User: The target is a peptidoglycan-recognition protein from Chrysomeloidea.

Target sequence: MLGSIDNIIFLVSLSGFIHFTEASCPNIISRSSWGAVPAKSRQNLSQNPPPYVVVHHSETPACQTTEKCKQRIKNIQYDHMTNRNWQDIGYNFLIGGDGNIYEGRGWGTHGSHVPKYNRRSIGICLIGDFTRNPPPSVQLTALNDLISCASDTNNIRSDYHLIGHRQGRETDCPGDALFEEVKRMPHWEAHPN

Starting nanobody, numbered sequentially along the chain: QVQLVESGGGVVQTGDSLMLSCTVSGHISYRYAAGWFRQTPRKQREFVAAINYSGDSTIYGNSVKGRFTVSRDNAKNMVYLRMNSLKPEDTAVYFCAVEYGVVVGLFNAELYDYWGQGTQVTVSS

Modelled complex:
Amino acid sequence: MLGSIDNIIFLVSLSGFIHFTEASCPNIISRSSWGAVPAKSRQNLSQNPPPYVVVHHSETPACQTTEKCKQRIKNIQYDHMTNRNWQDIGYNFLIGGDGNIYEGRGWGTHGSHVPKYNRRSIGICLIGDFTRNPPPSVQLTALNDLISCASDTNNIRSDYHLIGHRQGRETDCPGDALFEEVKRMPHWEAHPN
Amino acid sequence: QVQLVESGGGVVQTGDSLMLSCTVSGHISYRYAAGWFRQTPRKQREFVAAINYSGDSTIYGNSVKGRFTVSRDNAKNMVYLRMNSLKPEDTAVYFCAVEYGVVVGLFNAELYDYWGQGTQVTVSS
């Protein structure tokens, strides 16, 4: 590669061993690392890369350490699979108050989070209850980084639409405070289809 | 805002029984596991007992196995600790705590989301 490298977020590119910089892609804690049980089944998205990103909150207590967030996510998976009889944790990804990103159903997989969008979106859940208070900055930073990475790697469409859960069905999710943050983010779509 | 309030503490004699109660109140929209911990001035907080949401799974600290029983009444949002055959070593402030969910790690205090203020139990010789 004779190119210019190094470069990084601003560049388009350039470096050899370097590669494609993973500077725009945050680490994602795998299902095995947080102790997920296997999904009962999986289905692919009908539109991939999907045109939508849907933001949720879990409406659970927050978690501030990796150990606590792993336990929280195991409990969310259990609730979804046992009490709601879903095939797996419903979201594609979750973000803890520890600032870490956790793999749910992952890229390209049909979620269970908003019926109208499950087959054509990535669902991202911020762990906590953000009705009155916004997420801490590390959690919002991780959300932005994940979406930017998804766009850069064609895991969502480059012209994707960002919405909150309440824009896809009647619910208070993702909480008023988080929804105000979503409305200020790039690609927010006021009138989703 | 979940709040926990312990009650039932007091001064008892060695060999006596005592029952502690923990009232869980506030906006609780999820299932929760509950635990009991205790603390003396000179020691770190010690795990005593925990119970899952349905009440069919319990775990106990080694020092209280066979003497203490944890139970709950979800209709009343109450968690209980029955303490039999009390010893001076059981003297401590007892705290209840709750954690969202059902699963593993109930003995680890760091996993609990809400804590009560504690109730004193004193066991005289």

Reply: Every structure here, and every gain or loss in binding, is a computational estimate rather than a measurement.

User: Do the binder swaps A109E and L111W improve complementarity with the target?

Reply: No, predicted binding worsens. In the binder's CDR3 loop, A109 has no steady contact, while L111 rests against the target's helical E67, K68 and Q71. The variant has no reliable pose, so it is unclear whether the added charge or the added bulk is responsible. The starting design remains the incumbent.

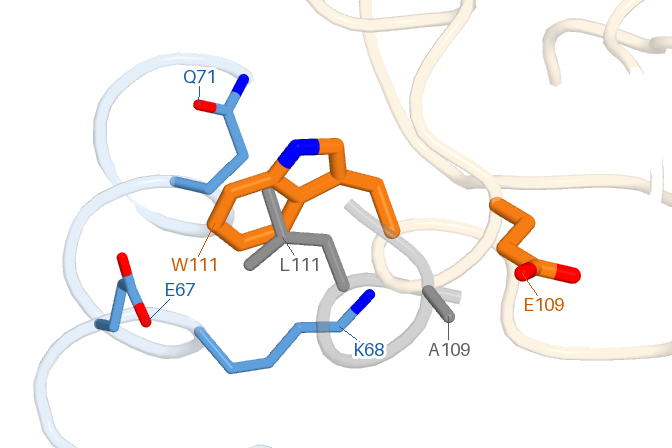
L111W and A109E near target E67, K68 and Q71, with old side chains gray, new ones orange and target residues blue. Dashes in these pictures mark polar contacts in a single prediction; a bond that most other predictions lack is treated as absent in the text.

User: Do Y100R and Y114D help or hurt?

Reply: They hurt predicted binding and are dropped. The binder's Y100 lies against target T60, R72, N75 and I76, and its backbone hydrogen-bonds to N75. Binder Y114 leans on target P61. Replacing both rings with charges plausibly costs that packing, though the variant cannot be placed with confidence.

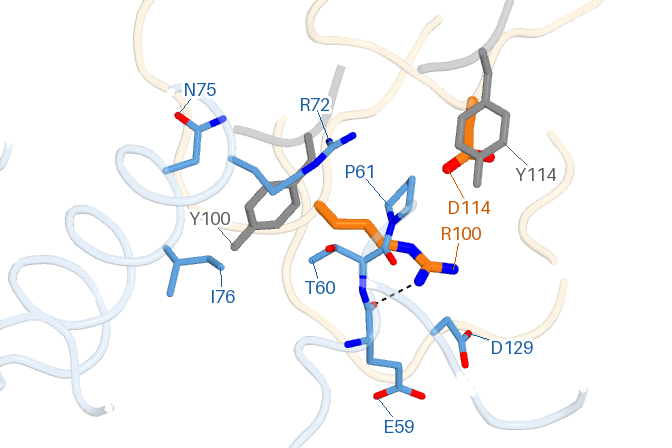
Y100R and Y114D with target E59, T60, P61, R72, N75, I76 and D129.

User: What is the expected outcome of Y100G with L111K?

Reply: Probably diminished binding, so the incumbent stays. Glycine removes the ring that fills the space between the target's T60 loop and its helix, while lysine brings a positive charge near target K68. Either could matter, and no dependable pose emerges to tell them apart.

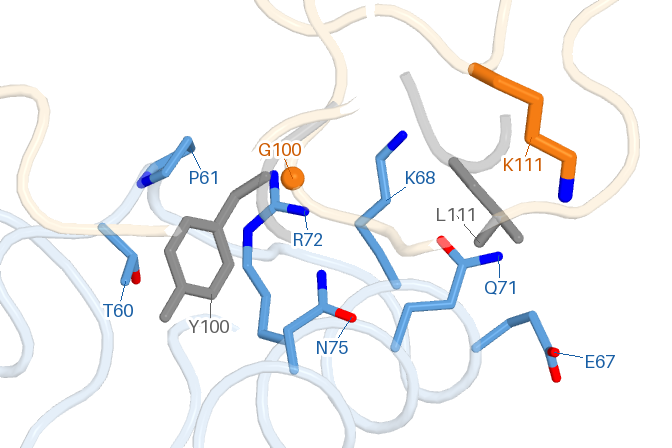
Y100G and L111K with target T60, P61, E67, K68, Q71, R72 and N75.

User: Suppose I introduce E99D and Y100F. What happens to binding?

Reply: Predicted binding decreases, and neither swap is kept. Binder E99 forms a salt bridge with target R72 and a hydrogen bond with N75. Aspartate shortens its reach, and phenylalanine removes the hydroxyl at position 100. Both changes are conservative, yet the pose becomes uncertain, leaving the cause open.

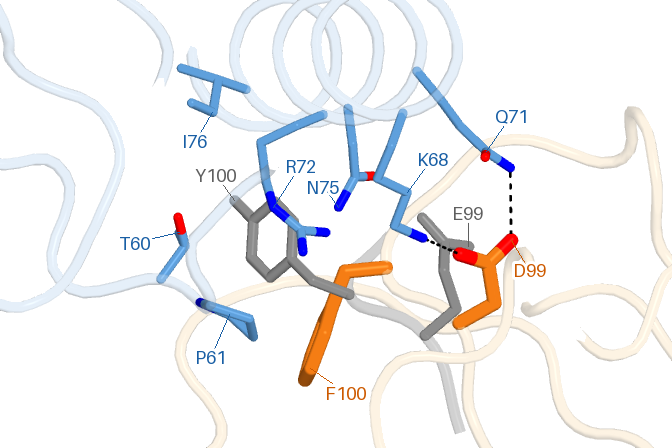
Y100F and E99D with target T60, P61, K68, Q71, R72, N75 and I76.

User: Explain what E99R and E110D do to binding.

Reply: They enhance predicted binding, and this variant becomes the incumbent. Binder E110 sits close to the like-charged target E67, whereas the shorter D110 just grazes K68, which may relieve repulsion. R99 gives up the salt bridge and hydrogen bond and only brushes target N75.

Elsewhere, binder V103 gains packing against target Y78, while Y100 loses its backbone bond to N75 and L111 loses touch with K68. With so much given up, the contacts do not fully explain the gain.

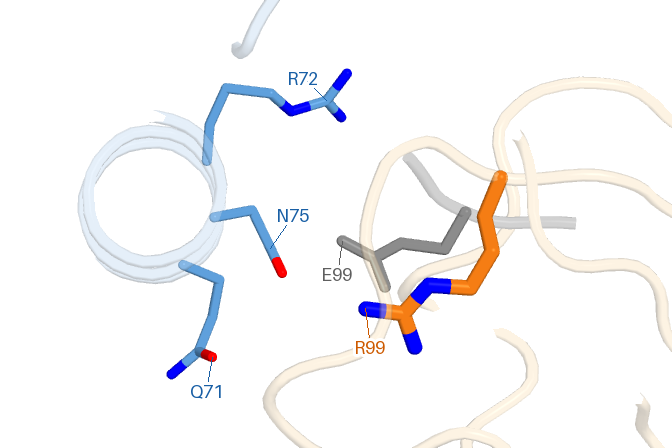
E99R with target Q71, R72 and N75.

User: Consider G101P with L111V. Does the pair raise, lower or preserve binding?

Reply: It lowers predicted binding sharply and is discarded. Binder G101 only skims target N75, but proline would restrict the backbone beside V102, which hydrogen-bonds to that residue. Valine also shortens the side chain with which L111 reaches target Q71. These are inferences, as the variant has no trustworthy pose.

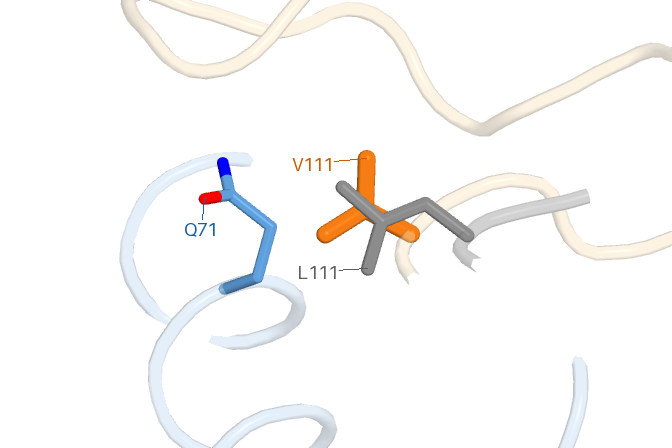
L111V beside target Q71.

User: Do Y30R and Y114F improve the fit to the target?

Reply: No, modelled binding is much worse, and the incumbent holds. Y30, in the binder's CDR1, covers target T60 and P61, and binder Y114 now meets P61 only lightly. Rings stack well against proline, so a flexible, charged arginine may suit this spot poorly. The pose is unresolved, however, and Y114F could contribute.

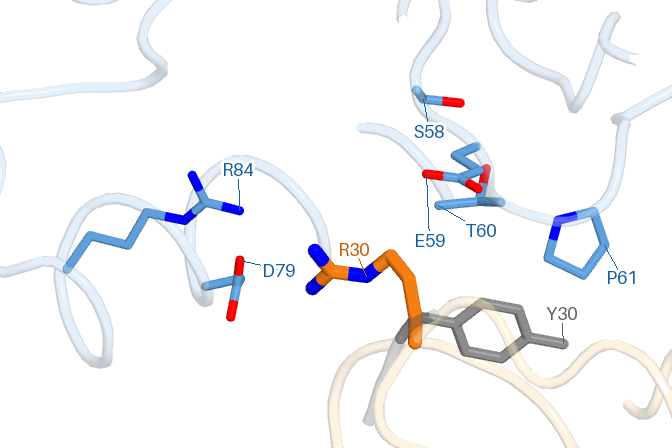
Y30R, laid onto the incumbent's pose, with target S58, E59, T60, P61, D79 and R84.

User: Do Y100W and V102S help or hurt?

Reply: They hurt predicted binding badly, so both are set aside. Tryptophan may be too large for Y100's niche among target T60, R72, N75 and I76. Serine could still make V102's backbone bond to N75, but might shape the loop differently. No convincing placement is found to confirm either idea.

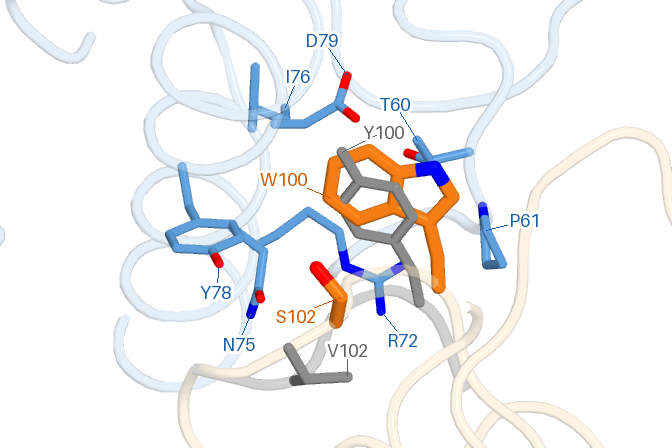
Y100W and V102S with target T60, P61, R72, N75, I76, Y78 and D79.

User: What is the expected outcome of A109E with D110E?

Reply: Probably weaker binding, leaving the incumbent unchanged. Binder A109 still has no steady partner, and D110 only grazes target K68. The swaps add an acid and restore the longer one that sat near target E67, so repulsion is plausible, though the pose is too uncertain to show it.

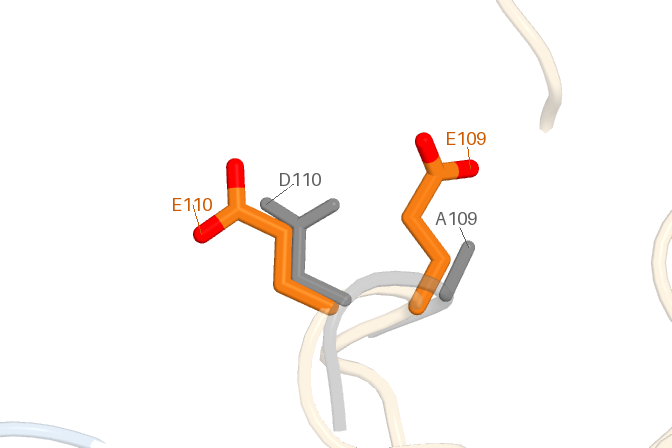
D110E and A109E, with no target residue close enough to be drawn.

User: If I introduce Y100I and G101E, what happens to binding?

Reply: Predicted binding falls steeply, and the pair is dropped. Isoleucine is hydrophobic but lacks Y100's broad, flat face. Glutamate adds bulk and charge where G101 passes target N75, not far from the acidic D79. The variant finds no settled pose, and neither swap can be singled out.

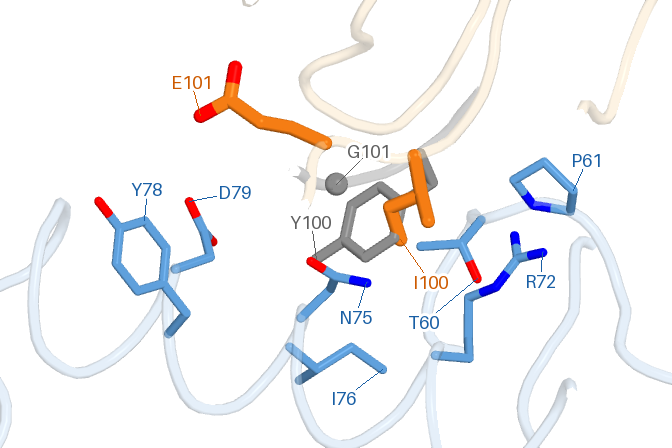
Y100I and G101E, laid onto the incumbent's pose, with target T60, P61, R72, N75, I76, Y78 and D79.

User: Explain what Y30F and L111W do to binding.

Reply: They greatly enhance predicted binding, making this the new incumbent. Binder L111 reaches only target Q71, whereas W111 spreads across E67, K68 and Q71, probably laying its ring along their aliphatic stems. F30 keeps the contact with target P61 but lets go of T60. Binder Y100 also picks up P61, and D110 gains a backbone hydrogen bond with K68.

The swaps share the credit. L111W fares poorly alongside A109E in the starting design, so its surroundings appear to matter.

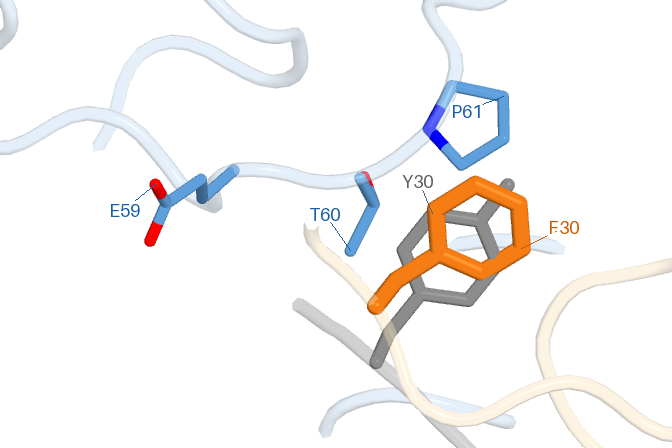
Y30F with target E59, T60 and P61.

User: Consider S29R with V104T. Does that raise, lower or preserve binding?

Reply: It raises predicted binding, and both swaps join the incumbent. Binder S29 lies against target E59 and hydrogen-bonds to its backbone and to D129. R29 keeps only the packing against E59. In CDR3, T104 meets target Q71 just as valine does. A positive charge may suit the acidic patch, but no salt bridge appears, and the contacts alone do not account for the gain.

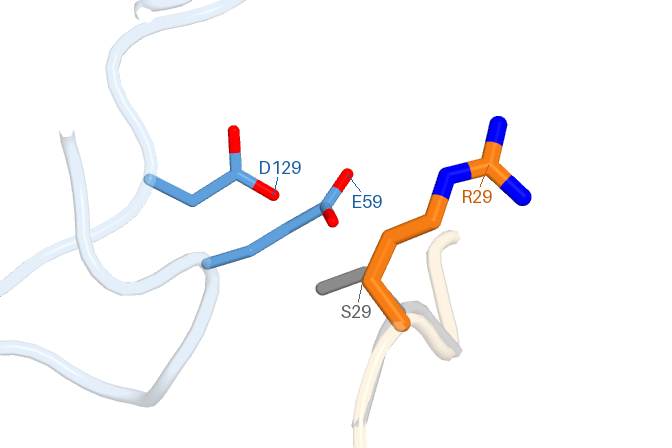
S29R with target E59 and D129.

User: Do R29S and W111L improve complementarity?

Reply: No, computed binding worsens greatly, so R29 and W111 stay. Serine recovers its hydrogen bond to the backbone of target E59, but leucine retreats from E67 and K68 to Q71 alone. Binder D110 loses its backbone bond with K68, and V103 loses contact with target K74. This suggests that tryptophan supports the wider CDR3 interface, although the paired swaps do not isolate its effect.

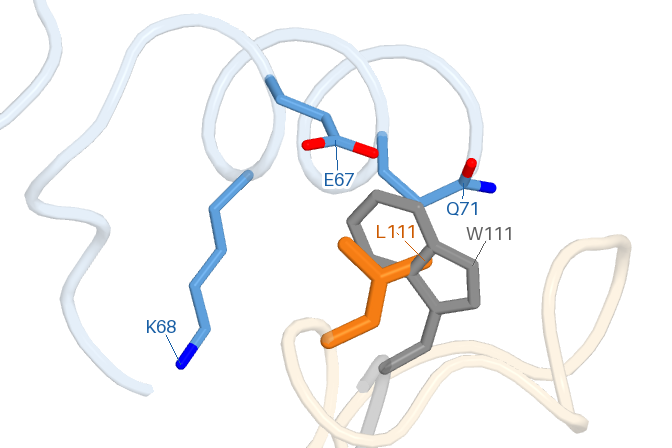
W111L with target E67, K68 and Q71.

User: Do R29F and Y112F help or hurt?

Reply: They hurt heavily in the prediction and are not carried forward. Phenylalanine puts a nonpolar ring where binder R29 meets the acidic target E59. Binder Y112 makes only glancing contact with target K68, though its hydroxyl might matter within the nanobody. Without a reliable pose, both explanations are tentative.

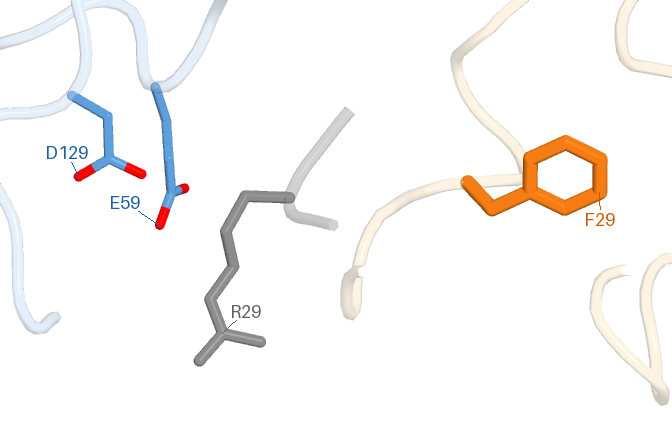
R29F, laid onto the incumbent's pose, with target E59 and D129.

User: What is the expected outcome of F30D with Y114F?

Reply: Probably much weaker binding, so the incumbent stands. Binder F30 and Y114 both rest on target P61. Aspartate removes a ring and brings negative charge near target E59, a likely mismatch. But the variant cannot be placed reliably, and Y114F also accompanies the loss with Y30R, so it remains a suspect.

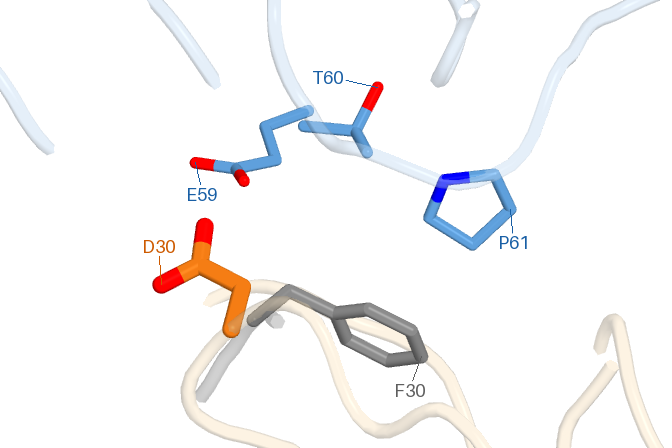
F30D, laid onto the incumbent's pose, with target E59, T60 and P61.

User: Suppose I introduce F30L and Y100R. What happens to binding?

Reply: Predicted binding drops sharply, and neither swap is kept. Binder F30 and Y100 share target P61, with Y100 also touching T60, R72, N75 and I76. The swaps remove both rings and put a positive charge near R72. That may undo the central packing, though no clear pose is available to show it.

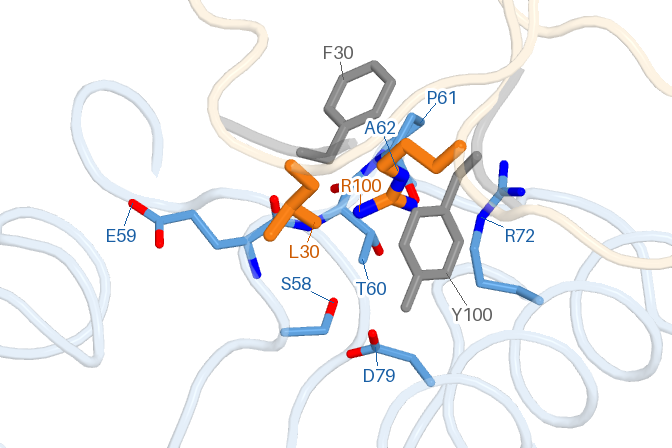
Y100R and F30L, laid onto the incumbent's pose, with target S58, E59, T60, P61, A62, R72 and D79.

User: Which design is best overall?

Reply: The incumbent, carrying S29R, Y30F, E99R, V104T, E110D and L111W. It has a confidently modelled interface and is predicted to bind far better than the start.

Final sequence: QVQLVESGGGVVQTGDSLMLSCTVSGHIRFRYAAGWFRQTPRKQREFVAAINYSGDSTIYGNSVKGRFTVSRDNAKNMVYLRMNSLKPEDTAVYFCAVRYGVVTGLFNADWYDYWGQGTQVTVSS

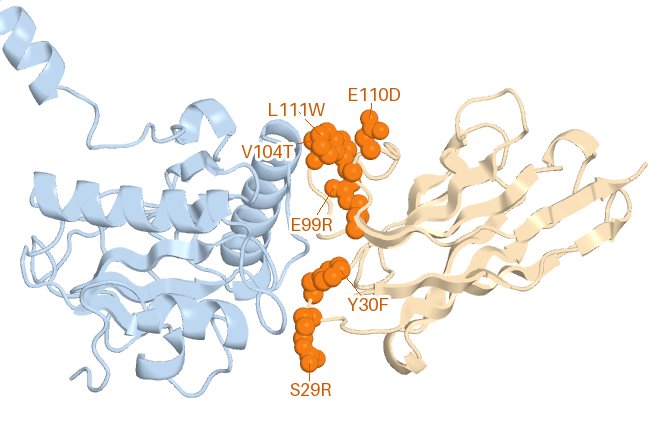
The final complex, with the target pale blue, the binder pale orange and the side chains that differ from the start as orange spheres.

User: What does this target want from a binder?

Reply: The predictions favor aromatic rings around the target's P61, supplied by binder F30, Y100 and Y114. Y100 also bridges to the target's helix, and every variant replacing it fares worse, though always with a second swap present.

Along that helix, they favor a broad ring at binder 111 covering target E67, K68 and Q71. Binder V102 and V103 hydrogen-bond through their backbones to N75 and lie against Y78, while T104 meets Q71. Binder D113 forms salt bridges with K68 and R72, and H27 hydrogen-bonds to target D129, although neither is varied here.

The favored combination also has arginine at binder 29 beside target E59, arginine at 99 and the shorter acid at 110. With the caution that all swaps come in pairs, the predictions argue against glutamate at 109 or 110, nonaromatic residues at 30, replacing Y100, G101 or Y114, and shrinking residue 111.